Designing a helical minibinder against a Pseudomonas thioredoxin domain-containing protein

The surface that the binder covers is made mostly of loops, along with the ends of short helical stretches and the edge of a strand. It belongs to a thioredoxin domain-containing protein from Pseudomonas, and it mixes prolines, a methionine and a tryptophan with polar and charged side chains. The binder, a 94-residue minibinder, meets it with two helices. All structures and outcomes here come from computer prediction, and none has been tested in the laboratory.

The target sequence is: MGIAKDVITSIEDYQSMLASNRIVFLLFVMPDCPPCAKAVKLFEPIADTYDSIIKSMVLETAKTPRLPVEINSTPTLVTYVEGKVMEVIKGFGSWETQEQTLTEIFRRYARQRAPGEPA

The starting binder sequence is: NILRIMERIVERRIAILKQMYANLSQMLFRRYMQYVEQQRQLQAQGGNQQLMQRNREEYERDKAIALAIGDILERMILRLIRLARRIRRLIRQQ

This is the structural model for those sequences.
């Protein structure tokens, strides 16, 4: 088992997950990838903080069915709102600010569900 | 003014190295996906263990080279980032 703890086994599972969760973050990784290991280490605690608002998964690209989003490098973060791809983020910006960049991305998407948001 | 010139030079070098690192990461990803596909095809053709082992060894070699280069690039980037921070502090003290 690599650093990816989540599995999507079919296109149907992917579609169901997107239909069941308003905001989804998918982090795509591969084995023996130091930038992936660093990214996962930063991503998981932040994702846990937002788990009531944002559904987050860490997926290994080779163990994931071909999805309608193109992944051409790892680590890659794909963000979804209401089942639609919003961003495809490679490398998580600056090396010295990677944690800050991830935190700001989560915070930005979490604000789309602020109290009083129309349903 | 000399400090601002130095900052610009360092930031440009950081940007170039980050692009090289990104290109290397993309190359390793493509190599990995190619390796996975090669193993899948060999398994479908009867699972010739000698050929599958050879492909694994070739991938591991290519991976080791890419990771070594990536480590060098990462160290250079981090050193330059620290230098850029130092220069910015000196500019702020002017």

In the starting model, the binder's first helix runs from K18 and Y21, beside target W95, to Y32 and V36, beside target A62. Between them, binder F29 nestles among target M30, T61 and the loop from I71 to T74. The second helix reaches target D32, P34, W95 and E96. Each round makes one replacement in the template, meaning the best design so far, and is compared with it. At first, the template is the starting design.

Round 1 makes the replacement Y32W in the first helix, and computed binding drops sharply. In the template, this tyrosine rests against target M30, P31 and A62, and forms a hydrogen bond with target E60. With tryptophan, the binder has no reliably predicted position on the target, so there are no new contacts to inspect. Tryptophan is also aromatic, but it is bulkier and lacks the hydroxyl, which suggests that the site depends on tyrosine's size, its hydrogen bond or both. The template keeps Y32.

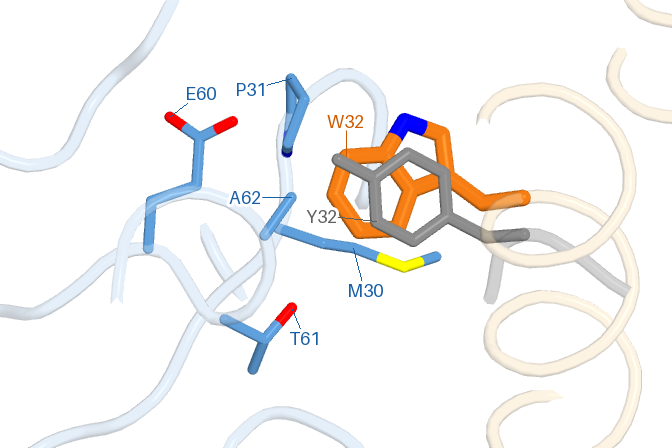
Y32W beside target M30, P31, E60, T61 and A62, with the old side chain in gray, the new one in orange and target residues in blue, as in all the close-ups. The close-ups each come from a single predicted structure, whose polar contacts are dashed; the discussion ignores those that don't recur across predictions.

Round 2 tries R40F, further along the first helix, and predicted binding is essentially unchanged. The arginine only grazes target A62, and the phenylalanine finds no consistent partner. Elsewhere, binder L28 settles against target M30, with no evident benefit. A hydrophobic ring presumably has little to offer where there is almost no target surface within reach. The replacement is not kept.

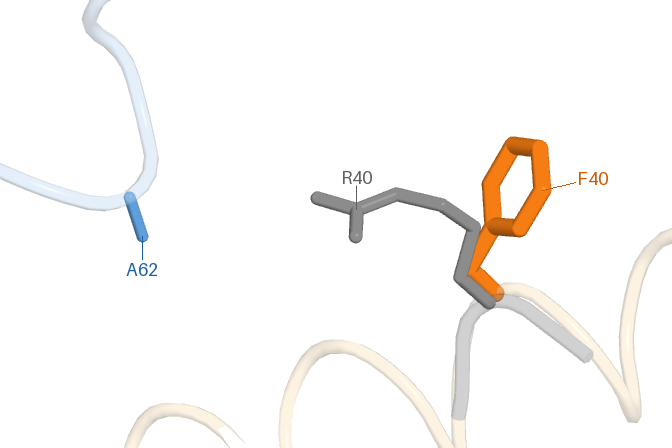
R40F with target A62.

In round 3, Y21I is predicted to weaken binding greatly. Binder Y21, in the first helix, lies against target P35 and W95. Proline and tryptophan rings both make good partners for a flat aromatic side chain. Isoleucine is hydrophobic but shorter and branched near the backbone, so it probably cannot cover the same surface. The variant yields no dependable model of the complex, and Y21 stays.

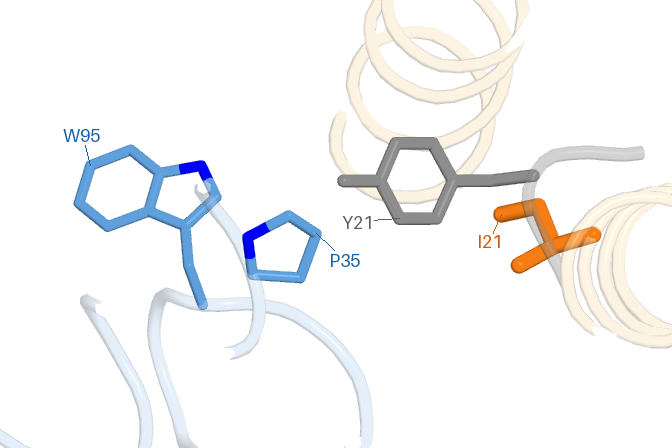
Y21I with target P35 and W95.

Round 4 brings I81R to the second helix, giving a much poorer predicted binder. The isoleucine sits against target E96. An arginine near a glutamate might seem to promise a salt bridge, yet the prediction no longer settles on a bound arrangement. One reading is that this spot needs compact nonpolar packing, which a long charged side chain supplies badly. The template retains I81.

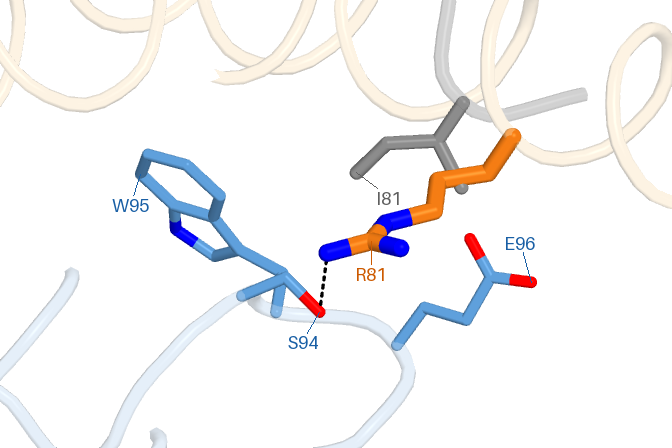
I81R with target S94, W95 and E96.

Round 5 tests Q26S in the first helix, and computed binding holds about level. The glutamine brushes target N72 and S73, while the smaller serine brushes only S73. The model also shows binder M33 meeting target T61, and binder E74 forming a salt bridge with target K38. Extra contacts in a model evidently need not add up to a better design. The template is unchanged.

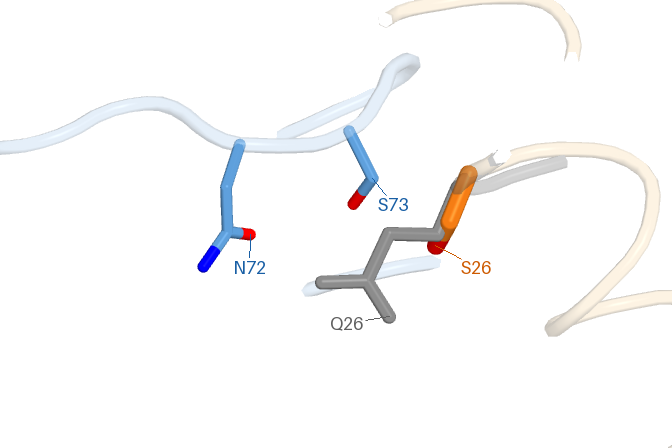
Q26S with target N72 and S73.

With L67F in round 6, the design is predicted to bind far more weakly. This second-helix leucine leans on target P34, and the phenylalanine variant cannot be placed on the target with confidence. Aromatic rings often suit proline, but only when there is room for them. The larger, more rigid side chain may crowd this part of the interface. Leucine remains.

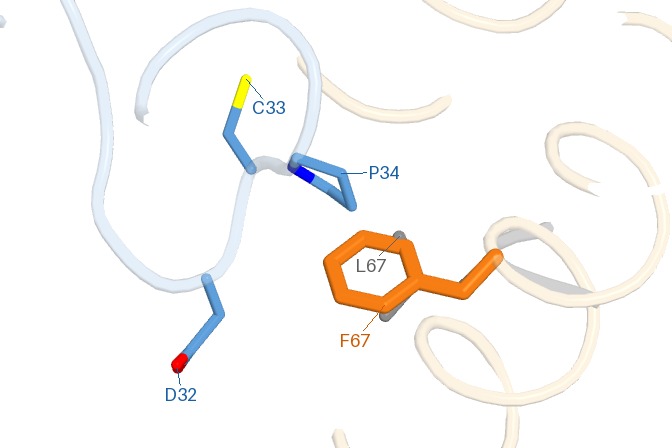
L67F with target D32, C33 and P34.

Round 7 returns to the first helix with Y21V, and computed binding goes down. The tyrosine's contacts with target P35 and W95 again give way to an uncertain complex. The loss is plain but smaller than with isoleucine, a difference the contacts do not explain. Both substitutes are branched aliphatic residues, so together they suggest that hydrophobicity alone cannot stand in for the reach and flat face of tyrosine. Y21 is retained.

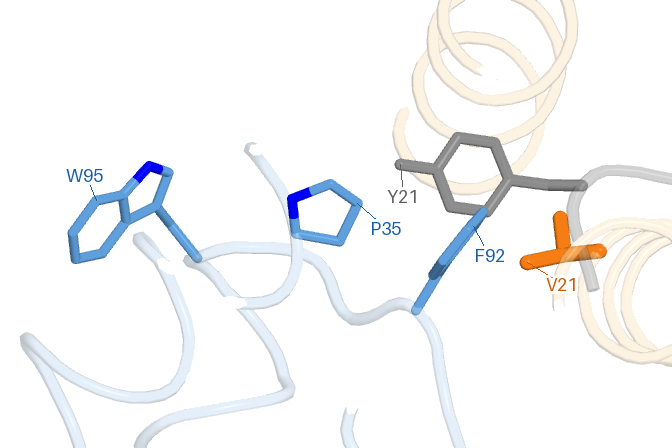
Y21V with target P35, F92 and W95.

In round 8, the replacement is I81S, and predicted binding falls steeply. The second helix gives up the isoleucine that rests against target E96, and no trustworthy bound structure emerges. Serine is small and neutral whereas arginine is long and charged, so excess bulk or charge cannot account for both results. The likelier shared cause is the loss of isoleucine's nonpolar packing, whether against the target or within the binder itself. I81 stays in place.

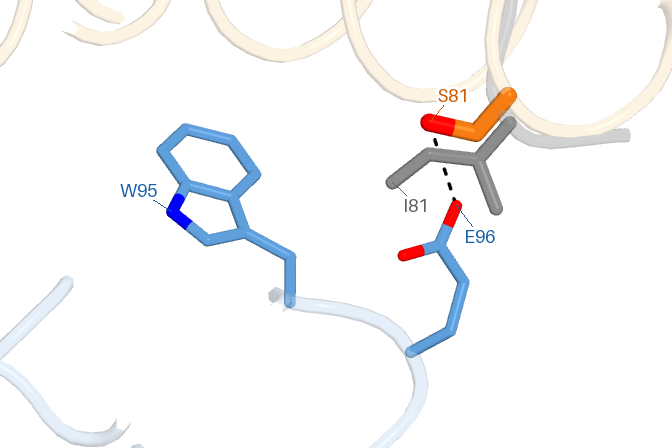
I81S with target W95 and E96.

Round 9 introduces L28H in the first helix, and the design is predicted to bind much more tightly. The leucine makes only glancing contact with target M30. Histidine lies properly against that methionine and adds a hydrogen bond to the backbone of target D32, while binder M33 gains contact with target T61. Contacts with M30 and T61 appear in rounds 2 and 5 without benefit, which points to the hydrogen bond as the likely difference. Histidine suits such a site because its ring offers both a packing surface and polar nitrogens. The L28H design becomes the template.

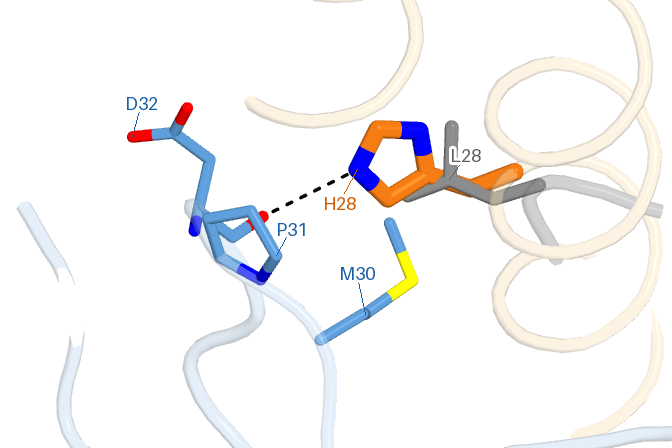
L28H with target M30, P31 and D32.

Round 10 makes M33L in the new template, which is predicted to weaken binding. This first-helix methionine touches both T61 and A62 of the target, but leucine keeps only A62. Although the two side chains are similar in volume, methionine is longer, unbranched and more flexible, and that probably lets it reach the threonine. The template keeps M33.

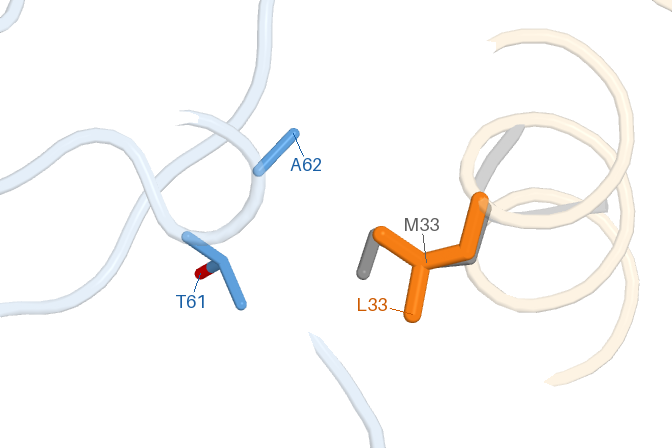
M33L with target T61 and A62.

Round 11 tries E74A in the second helix, and computed binding hardly moves. The glutamate lies against target W95, and so does the alanine. The contact apparently needs only the part of the side chain nearest the helix, with the acidic tip contributing little. With no clear gain, E74 stays.

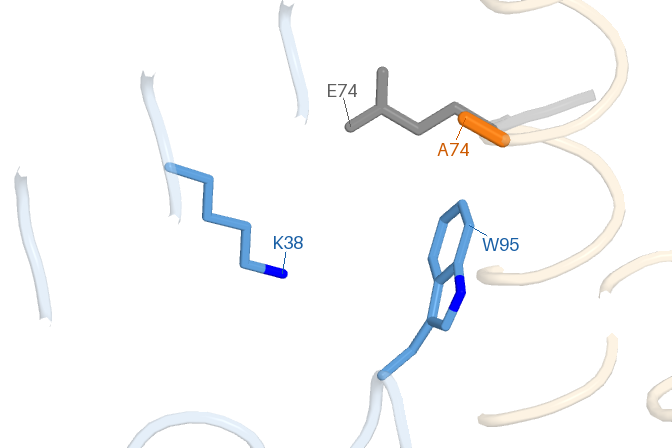
E74A with target K38 and W95.

In round 12, K18E makes a far better predicted binder. In the template, this first-helix lysine rests on target W95 and forms a salt bridge with target E96. Glutamate keeps the tryptophan contact and forms a hydrogen bond with the backbone of W95, presumably accepting it from the amide NH. Target E96 now pairs with binder R88 instead. Reversing the charge thus appears to add a backbone bond while leaving E96 with a positive partner, though the shares of these two changes cannot be separated. The design carrying both L28H and K18E becomes the template.

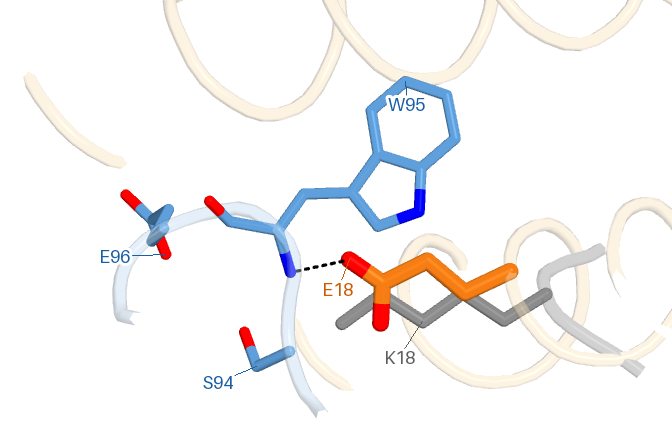
K18E with target S94, W95 and E96.

Round 13 changes the same position with E18R, and computed binding goes down by a large margin. Arginine forms a hydrogen bond with the backbone of target G93, but it loses both the packing and the backbone bond at W95. The salt bridge between binder R88 and target E96 also disappears. Lysine and arginine both fare much worse than glutamate here, which suggests that this loop favors a negatively charged hydrogen-bond acceptor over a positively charged donor. E18 is retained.

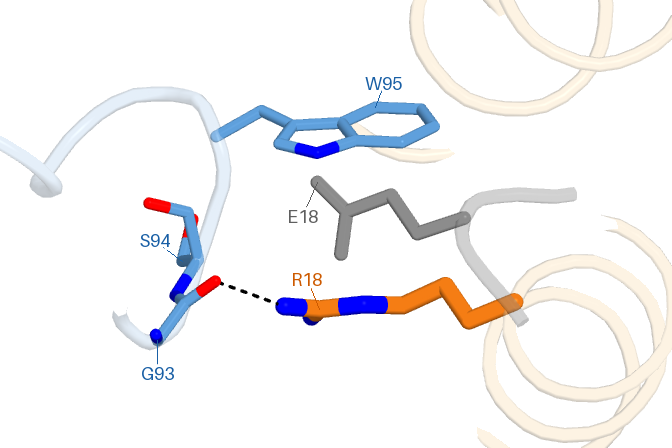
E18R with target G93, S94 and W95.

Round 14 tests Q26K in the first helix, with no appreciable change in predicted binding. In the current template, the glutamine rests on target S73, whereas lysine only skims N72 and S73. The salt bridge from binder E74 to target K38, present in this template, is lost at no apparent cost. Since serine also makes little difference, position 26 seems to be a tolerant edge of the interface. Glutamine remains.

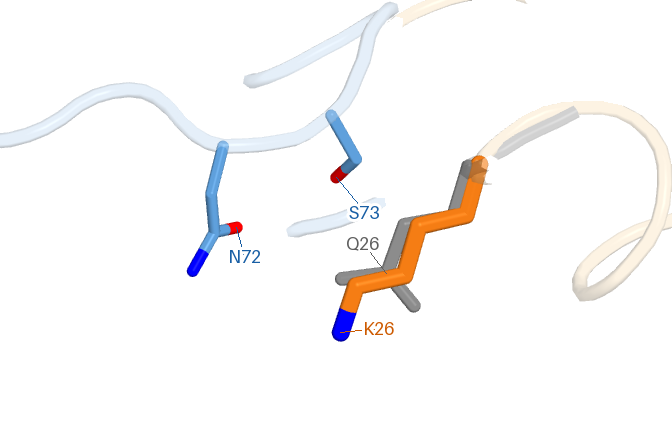
Q26K with target N72 and S73.

With I69R in round 15, the design is about as good a predicted binder as the template. Neither side chain at this second-helix position makes lasting contact with the target. The same chemical swap is very costly in the predictions at position 81, so its effect evidently depends on the surroundings. The replacement is not carried forward.

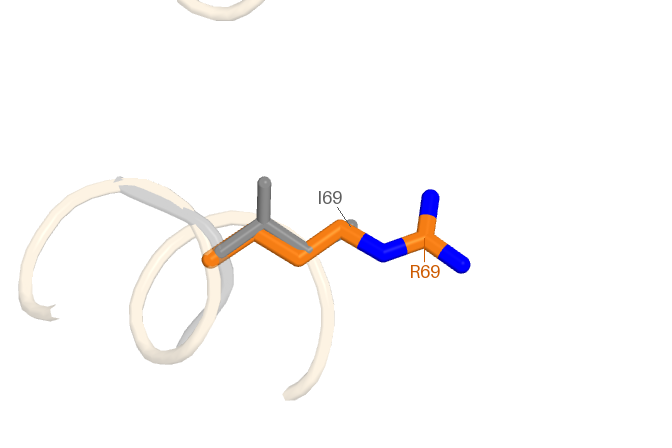
I69R, with no target residue close enough to be drawn.

Round 16 places L78Y in the second helix, and computed binding stays roughly where it is. The leucine sits against target W95. Tyrosine preserves that contact and adds a hydrogen bond to target K38. A bond to a flexible lysine may be worth little because water serves both partners nearly as well. The template keeps L78.

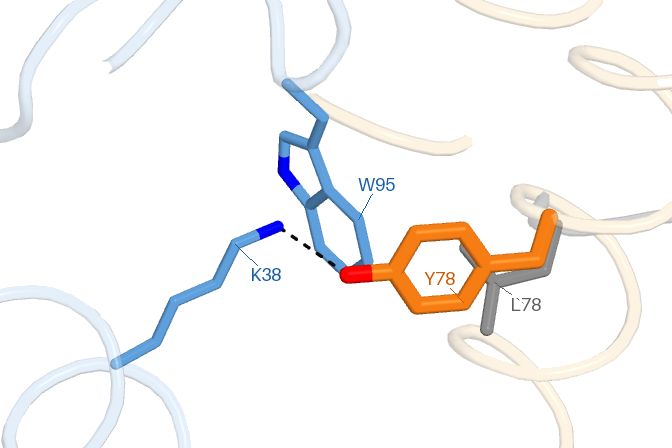
L78Y with target K38 and W95.

The best design overall is the one from round 12, which differs from the start by L28H and K18E. It is predicted to bind much more tightly than the starting design, and its interface is modelled with confidence.

The final binder sequence is: NILRIMERIVERRIAILEQMYANLSQMHFRRYMQYVEQQRQLQAQGGNQQLMQRNREEYERDKAIALAIGDILERMILRLIRLARRIRRLIRQQ

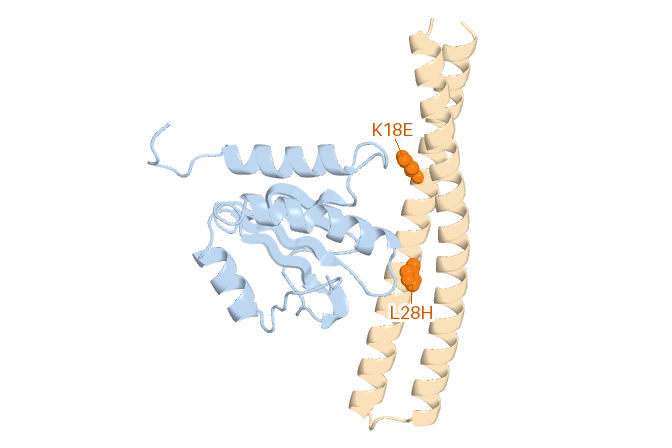
The whole final complex, with the target in pale blue, the binder in pale orange and the side chains changed by K18E and L28H as orange spheres.

The predictions favor a binder that combines well-fitted packing with hydrogen bonds to the target's loop backbone. Around target W95, they favor glutamate at binder position 18 to bond with the backbone, and tyrosine at 21 to cover both W95 and P35. Nonpolar I81 is preferred beside target E96, whose charge is met by binder R85 and R88. Around target M30, they favor histidine at 28 for the backbone of D32, tyrosine at 32 for E60, and methionine at 33 to span T61 and A62. Leucine is preferred at 67, against target P34. Binder F29 packs broadly, K63 pairs with target D32, and V36 and I77 add nonpolar contact, but none of these is varied, so their importance is inferred from the structure alone.

The predictions argue against positive charge at binder position 18, branched aliphatic residues at 21, larger rings at 32 or 67, leucine at 33, and polar or charged residues at 81. Positions 26, 40, 69, 74 and 78 tolerate the replacements tried, and added bonds to target K38 bring no clear gain in computed binding.